The surface covered by this nanobody lay mostly across the β-strands of a SWIM-type domain-containing protein from Pyrodictiaceae, where hydrophobic and aromatic side chains sat among charged ones. The sequence used may be just one domain of that protein.

Target: MSVVEQLVKTAKRSTISAIRILNQDRILYMKLVSTNIVSAMVRGDSGSTYKVIVDIRRGCYYCTCPANIRGRLCKHVIAVIIALERRYGVVVRPKPPSSLASSE

Starting nanobody: QVQLVESGGGLVQAGGSLRLSCGASGTIDIIYEMGWYRQASGKQRELVASIDIFGHTDYADSVKGRFTISRDNAKNTVYLQMNSLKPEDTAVYYCKASIIDDDGLTDYWGQGTQVTVSS

Backbone model:
């Protein structure tokens, strides 16, 4: 089962938004900054830009957007994860969100 | 340009406690990891504790159970709570930050703060 298929089951709305981000070419860059660490810049809906950091081995993630700061797996992180699989064949399985307030 | 400033060092008797602070300032994109290293006279600098952006911590075996690292992302500050101090903990303690930029990870070091534990 692909990462997209898994994410549609657990985070449907955010995954749909992430696919829109990809279709609109809103990942401004995506770069490996160390052996397992990817840094990316994603343009948000309002034109703000957000930094996304992913540990591709552990499935850990970080984003500067308000949703991820609250501990949620946001659409910006999901977009980067999907792009890693589609463009480079890199499969990242994101860890579940740690915040109960962001269980949506 | 990033500057790290340590504080909280000093002289303490064995069994005592100290809390080190390190604040990062300047043009900072993303701090991936912050940590504390120490160097005793005549010895190599060694990792004491580190904490990354995901909250994962690493400790030297010699300090596990006695030292606790924590991070305040809003203040770009890392803390080291040092309990049950021993004379062997005497060293200059250096703050390190690994910061992500477009060229990869760049490491920055503080000037160090002296910790002296007397018998």
């Amino acid at each position: 089962m692909s990462v997209v298929e898994q994410l549609v089951k657990t985070a449907k709305r955010s995954t749909i938004s992430a696919i829109r981000i990809l279709n609109q070419d809103r990942i401004l860059y995506m770069k490996l900054v160390s052996t397992n660490i990817v840094s990316a810049m994603v343009r948000g809906d309002s034109g703000s830009t957000y930094k996304v950091i992913v540990d591709i081995r552990r499935g850990c993630y970080y984003c500067t957007c308000p949703a991820n700061i609250r501990g949620r797996l946001c659409k910006h992180v999901i977009a980067v994860i999907i792009a890693l699989e589609r463009r480079y064949g890199v499969v990242v399985r994101p860890k579940p969100p740690s915040s109960l307030a962001s269980s949506e | 340009q990033v500057q790290l400033v340590e504080s909280g060092g000093g002289l303490v008797q064995a069994g005592g406690s100290l809390r080190l602070s390190c604040g990062a300032s300047g043009t900072i994109d993303i701090i991936y990891e912050m940590g504390w290293y120490r160097q005793a006279s005549g010895k190599q600098r060694e990792l004491v504790a580190s904490i990354d952006i995901f909250g994962h911590t690493d400790y030297a075996d010699s300090v596990k159970g006695r030292f606790t690292i924590s991070r305040d992302n809003a203040k770009n500050t890392v803390y080291l709570q040092m309990n049950s101090l021993k004379p062997e903990d005497t060293a200059v303690y250096y703050c390190k930050a690994s910061i992500i930029d477009d060229d990869g990870l760049t490491d920055y070091w503080g000037q160090g703060t002296q910790v002296t534990v007397s018998s």

All structures and binding changes described here came from computer prediction, and none was measured at the bench. Residues are numbered sequentially along each chain, without an antibody numbering scheme, and every substitution was in the binder. Each variant was built on the running best and compared with it, beginning with the starting nanobody.

Consider Y32W, I100L and D103G, which together were predicted to worsen binding sharply. The binder's Tyr32, in CDR1, had packed on target Ile37. In CDR3, Ile100 had packed on target Val33 and Ile53, while Asp103 only grazed target Lys31. The variant had no reliable bound structure. A bulkier ring, a reshaped hydrophobic side chain or a more flexible loop could each have been responsible, and the set was dropped.

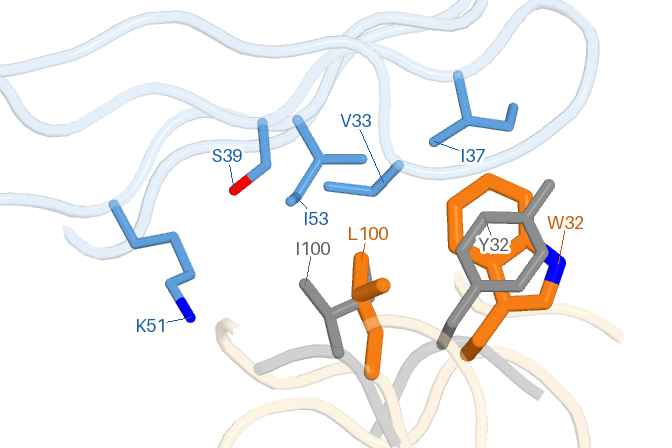
I100L and Y32W near target Val33, Ile37 and Ile53, with old side chains in gray, new ones in orange and target residues in blue. Only one of the repeated predictions is pictured each time, with dashes for its possible hydrogen bonds; the text goes by what most predictions agree on, which may be fewer bonds.

The predicted consequence of I53W, G104W and L105N was weakened binding. The binder's Ile53, in CDR2, had rested on target Tyr62, while in CDR3 Gly104 brushed target Val33 and Leu105 packed on target Ser34. The new tryptophans may have crowded the interface, but the variant could not be placed with confidence, so the cause stayed open.

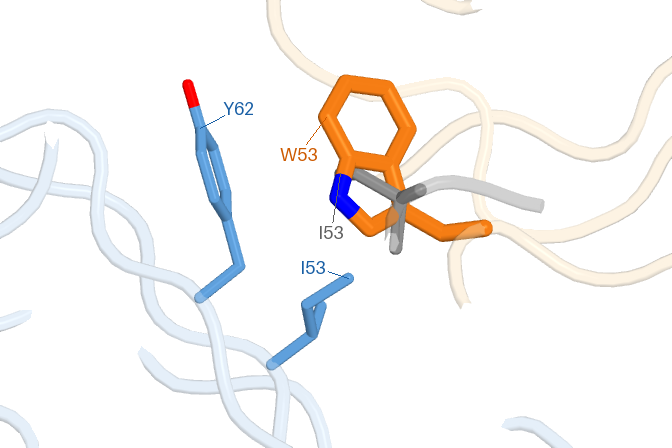
I53W beside target Ile53 and Tyr62.

D29N with I53V appeared, in the model, to have no effect on binding. In CDR1, the binder's Asp29 had formed a salt bridge with target Lys51, and Asn29 hydrogen bonded to that lysine instead, including through backbone. Val53 still packed on target Tyr62, and binder Ile30 and Phe54 gained packing on target Ile53. A neutral polar partner for the lysine seemed acceptable, but the running best stayed as it was.

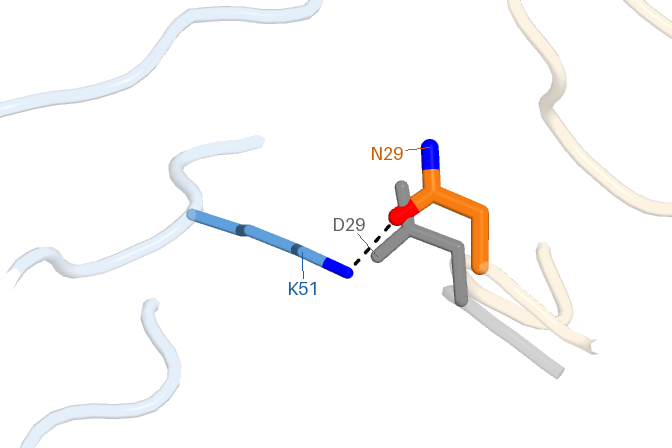
D29N beside target Lys51.

Consider D52Y, I100L and D101S, which were computed to worsen binding. The binder's Asp52, in CDR2, had lain at the edge of target Arg58, Ile100 had packed on target Val33 and Ile53, and Asp101 had no lasting contact. No dependable complex emerged. I100L had now appeared in two unfavorable sets, but never alone, so it could not be singled out.

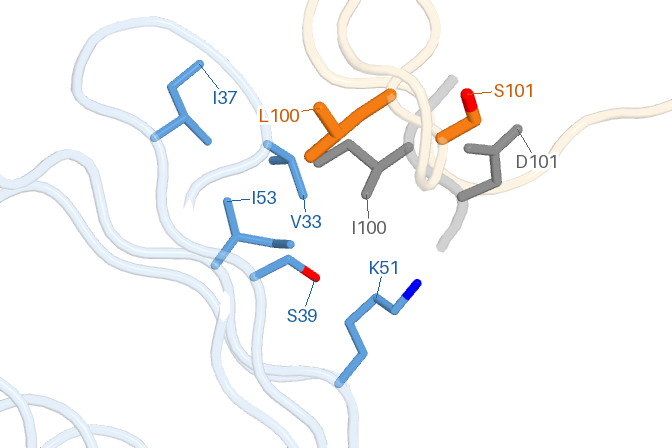
I100L and D101S, shown with target Val33, Ile37, Ser39, Lys51 and Ile53.

The modelled consequence of Y32N, F54L and D102N was greatly weakened binding. The binder's Phe54, in CDR2, had lain against target Asp55, Cys60, Tyr61 and Tyr62. Tyr32 had covered target Ile37, and Asp102 in CDR3 had made a backbone hydrogen bond with target Lys31. The variant's placement was uncertain, plausibly because two aromatic packing surfaces were removed at once.

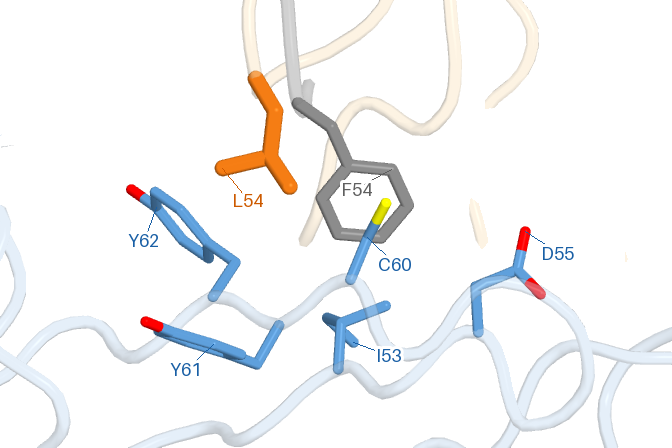
F54L, with the variant laid onto the earlier design's pose, near target Ile53, Asp55, Cys60, Tyr61 and Tyr62.

G104S appeared to improve predicted binding. The binder's Ser104 only skimmed target Val33, as the glycine had, and the contacts changed next door. Binder Asp103 now packed on target Lys31 and formed a salt bridge with it, while Asp102 lost its backbone hydrogen bond there. Serine restricts a backbone more than glycine does, so it may have settled CDR3 into a more useful shape. This variant became the running best.

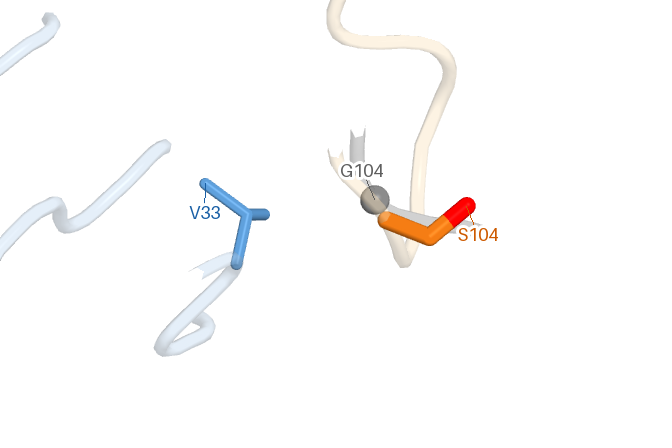
G104S beside target Val33.

Consider I53P, H56R and D103Y, which were expected to worsen binding severely. The binder's Ile53 had packed on target Tyr62, His56 in CDR2 had hydrogen bonded to target Arg58, and Asp103 had paired with target Lys31. With no trustworthy structure, the reasons could only be inferred. Proline may have distorted CDR2, and the new arginine would have faced a like charge.

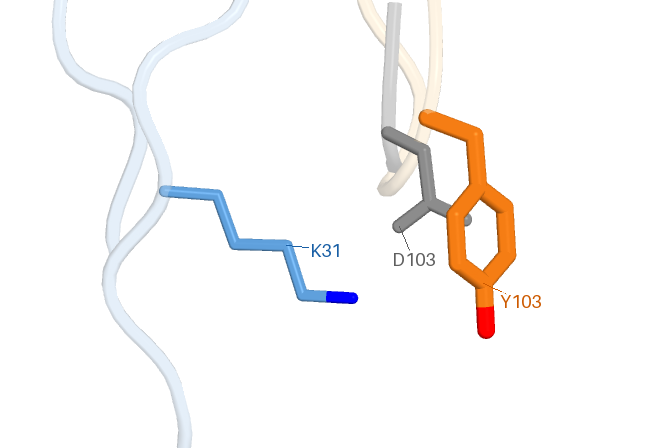
D103Y beside target Lys31.

The computed consequence of I100S alone was much weaker binding, with no well-defined complex. The binder's Ile100 had covered target Val33 and Ile53, and a small polar serine could hardly do the same. In this design, that hydrophobic patch seemed to depend on the isoleucine, which was retained.

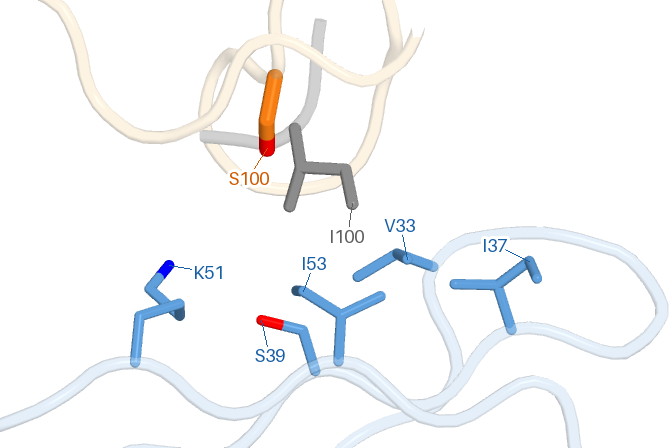
I100S near target Val33, Ile37, Ser39, Lys51 and Ile53.

I30M with D103L appeared to leave predicted binding unchanged. The binder's Met30, in CDR1, kept the isoleucine's packing on target Lys51 and Ile53 and also reached target Tyr62. Leu103 gave up the salt bridge and packing with target Lys31 for a backbone hydrogen bond. A gain and a loss may have cancelled, and neither substitution was carried forward.

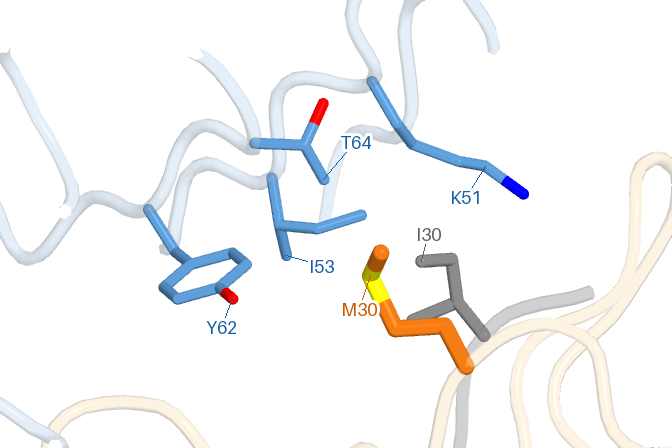
I30M near target Lys51, Ile53, Tyr62 and Thr64.

Consider F54L by itself, which was predicted to worsen binding drastically. The binder's Phe54 had spanned target Asp55, Cys60, Tyr61 and Tyr62, and with leucine no convincing binding mode remained. Since leucine is also hydrophobic, the site probably needed the breadth and flatness of the ring. This substitution could have been enough to explain the earlier loss alongside Y32N and D102N.

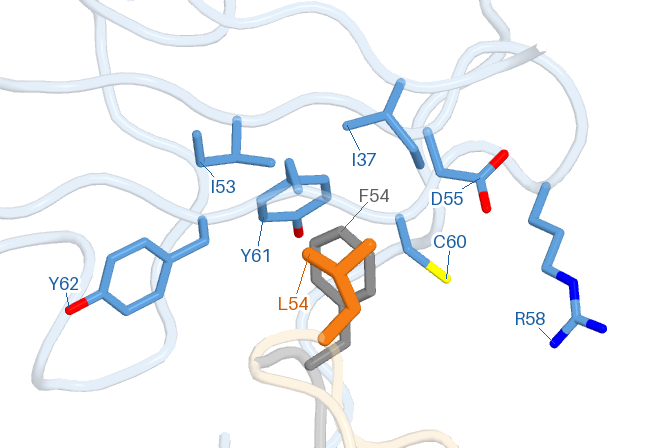
F54L among target Ile37, Ile53, Asp55, Arg58, Cys60, Tyr61 and Tyr62.

The predicted consequence of D52N, H56E and D103F was strengthened binding. In the running best, the binder's Asp52 had formed a salt bridge with target Arg58, which Asn52 now scarcely reached. Glu56 took over, replacing the histidine's hydrogen bond with salt bridges to target Arg58 and Lys95, both in loops. Phe103 lost the charge pairing with target Lys31 but still packed on it, as a ring can along a lysine's hydrocarbon stem. A better placed acid may have helped, though no substitution was isolated. All three entered the running best.

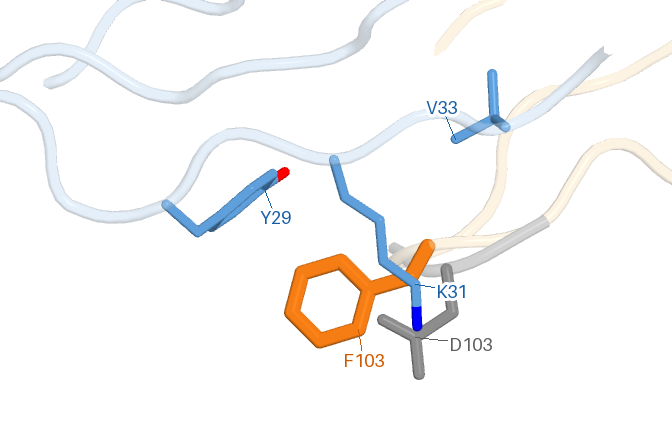
D103F near target Tyr29, Lys31 and Val33.

I100S, tested on this new background, appeared to impair modelled binding heavily. The binder's Ser100 made no steady contact where the isoleucine had packed on target Val33 and Ile53. Binder Phe54 picked up packing on target Ile37, but that apparently did not make up for the lost hydrophobic cover, and Ile100 stayed.

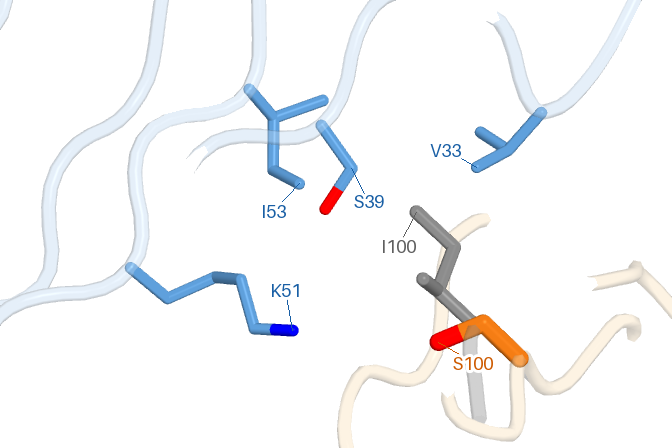
I100S near target Val33, Ser39, Lys51 and Ile53.

Consider D29A, I53V and L105T, which were computed to worsen binding. The binder's Ala29 lost the salt bridge to target Lys51 and offered nothing in its place. Val53 still packed on target Tyr62, and Thr105 touched target Val33 and Ser34 as lightly as the leucine had in the running best. Binder Tyr32 also slipped off target Ile53. Leaving the lysine without its polar partner was the likeliest cause, since the earlier variant with asparagine at 29 and the same valine had held level.

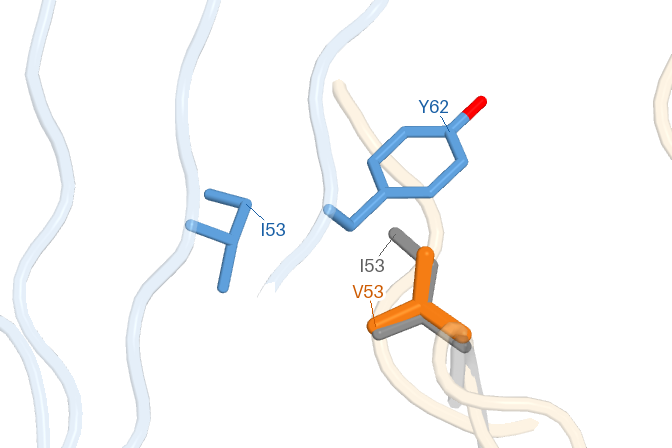
I53V beside target Ile53 and Tyr62.

The expected consequence of Y32Q and L105R was far weaker binding. The binder's Tyr32 had packed on target Ile37 and Ile53, and Leu105 had lightly touched target Val33 and Ser34. The variant found no credible position on the target. Both substitutions put strongly polar groups beside hydrophobic residues, so either could have been costly.

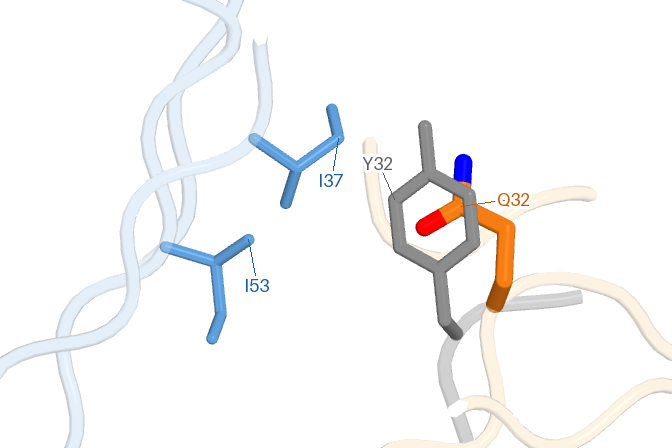
Y32Q beside target Ile37 and Ile53.

T106R appeared to make no difference to predicted binding. Neither the threonine nor the arginine at this CDR3 position held a steady contact with the target, which probably explains why so large a chemical change was tolerated. The running best kept its threonine.

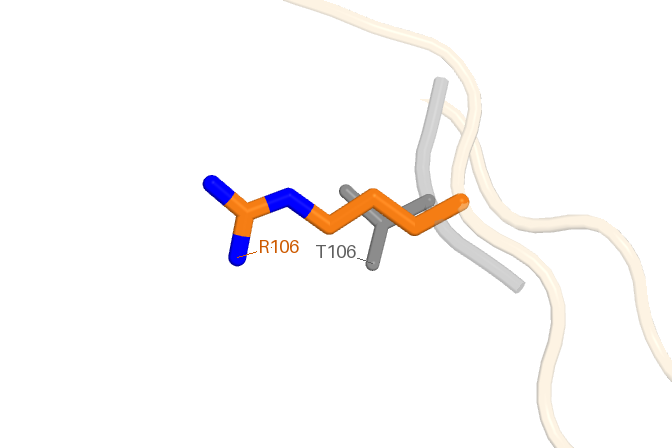
T106R, with no target residue close enough to be drawn.

Consider E56H, I100V and L105S, which were modelled as worsening binding by a wide margin. Restoring histidine removed the acid with which the binder had bridged to target Arg58 and Lys95. Valine shortened the side chain over target Val33 and Ile53, and serine replaced the leucine near target Val33 and Ser34. These losses may have added up, but there was no reliable structure in which to tell them apart.

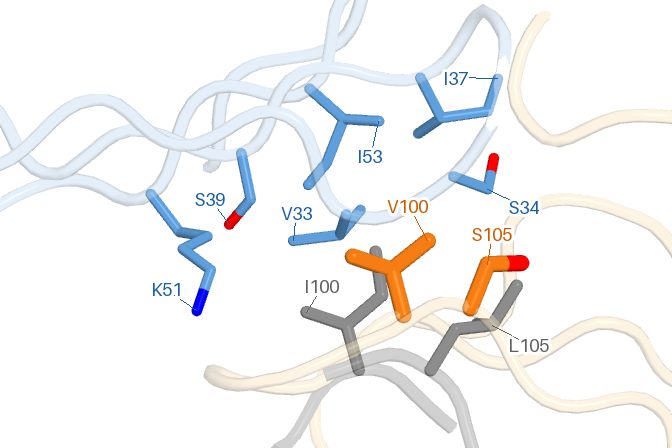
I100V and L105S near target Val33, Ser34, Ile37, Ser39, Lys51 and Ile53.

The computed consequence of Y32F and I53V was preserved binding. The binder's Phe32 packed on target Ile37 and Ile53 just as the tyrosine had, and Val53 stayed on target Tyr62. The tyrosine's hydroxyl and the isoleucine's extra carbon therefore seemed dispensable, although the pair brought no advantage and was not kept.

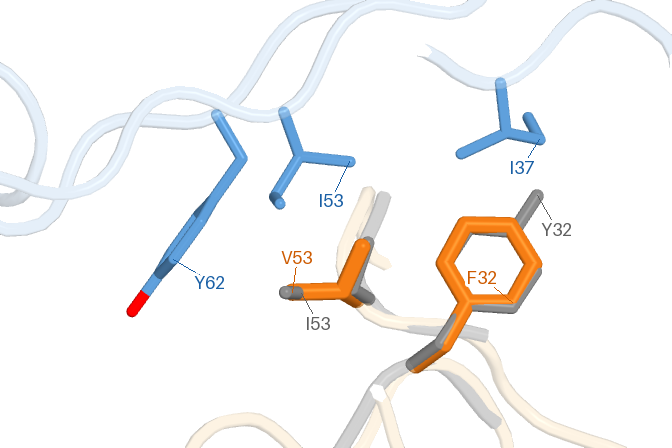
Y32F and I53V near target Ile37, Ile53 and Tyr62.

I30F with I100S appeared to improve predicted binding. The binder's Ile30 had packed on target Lys51 and Ile53, whereas Phe30 lay on target Val33, Ser39 and Ile53. Ser100 merely brushed Val33. Because I100S alone had been very unfavorable on this same background, the ring evidently compensated, probably by covering from CDR1 the patch that Ile100 had covered from CDR3. I30F was never tested alone, so whether it needed the room left by serine remained unknown.

Elsewhere, the binder's Ile53 gained packing on the target's Ile53, while binder Tyr32 lost it. Framework Asn73 hydrogen bonded to target Tyr62, and binder Asp102 formed a salt bridge with target Lys31. Both substitutions joined the running best.

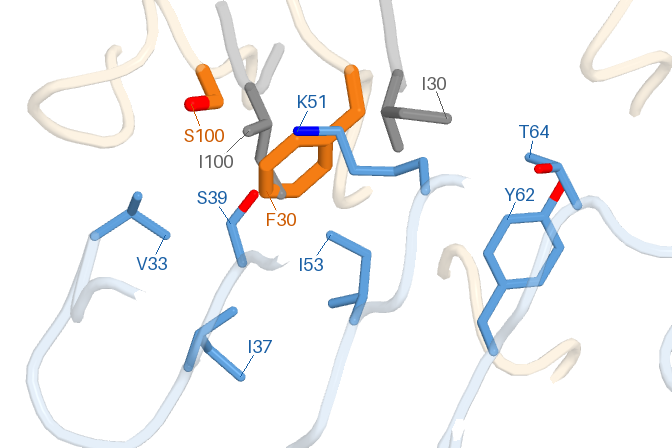
I30F and I100S near target Val33, Ile37, Ser39, Lys51, Ile53, Tyr62 and Thr64.

Consider S98T and T106R, which together were predicted to improve binding. Neither CDR3 position had a steady target contact before or after, so direct contacts did not explain the gain. Binder Asp29 acquired a hydrogen bond to target Ser39 and Phe103 settled against target Tyr29 and Lys31, while Asp102 lost its bonds to Lys31. The loop may have shifted. T106R alone had been neutral, but on an earlier background, so S98T could not be given sole credit. Both were kept.

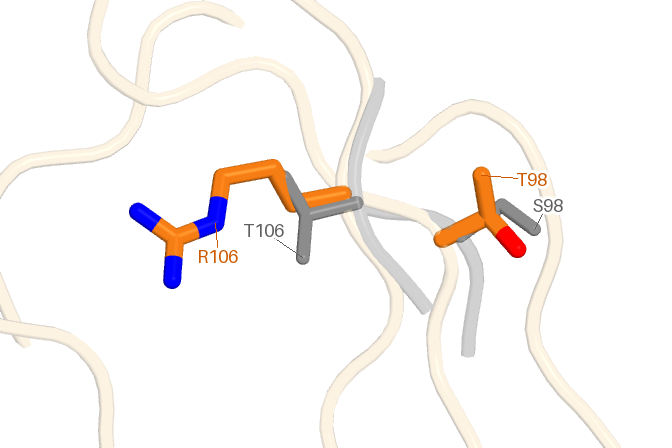
S98T and T106R, with no target residue close enough to be drawn.

That variant was the best overall, with a confidently modelled interface and predicted binding far better than at the start. It carried I30F, D52N, H56E, S98T, I100S, D103F, G104S and T106R.

Final nanobody: QVQLVESGGGLVQAGGSLRLSCGASGTIDFIYEMGWYRQASGKQRELVASINIFGETDYADSVKGRFTISRDNAKNTVYLQMNSLKPEDTAVYYCKATISDDFSLRDYWGQGTQVTVSS

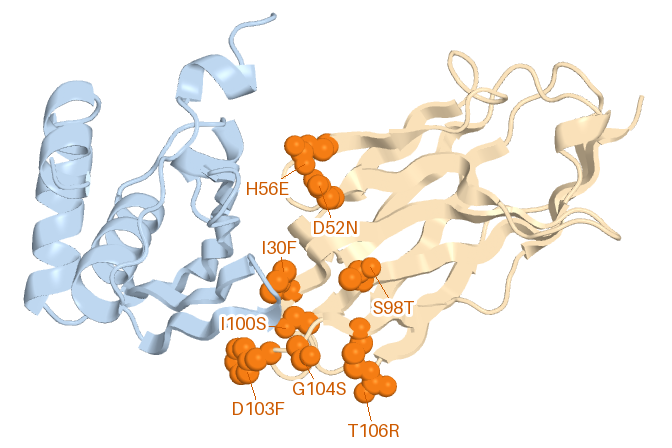
The whole final complex, with the target in pale blue, the binder in pale orange and the side chains that differ from the start as orange spheres.

Taken together, the predictions favored hydrophobic cover across the target's strands. Target Val33 and Ile53 needed a sizeable nonpolar side chain, supplied first by binder Ile100 and later by Phe30. The stretch around target Cys60, Tyr61 and Tyr62 called for the ring of binder Phe54. Target Ile37 suited tyrosine or phenylalanine at binder position 32, and target Tyr62 accepted isoleucine or valine at position 53, with framework Asn73 alongside. In the final CDR3, Phe103 lay over target Tyr29, Lys31 and Val33, while Leu105 packed on target Val33 and Ser34 and paired backbone to backbone with Val33. Serine was preferred to glycine between those two binder residues.

Around this core, the predictions favored an acid at binder position 56 for target Arg58, and an acid or amide at position 29 for target Lys51. Target Lys31 did not require a salt bridge. They argued most clearly against replacing Phe54 with leucine and against shrinking Ile100 with nothing else to cover its patch. Less certainly, because these changes came only in combinations, they disfavored glutamine or asparagine at binder position 32, tryptophan or proline at 53, polar replacements for Leu105, a positive charge facing target Arg58, and leaving target Lys51 without a polar partner.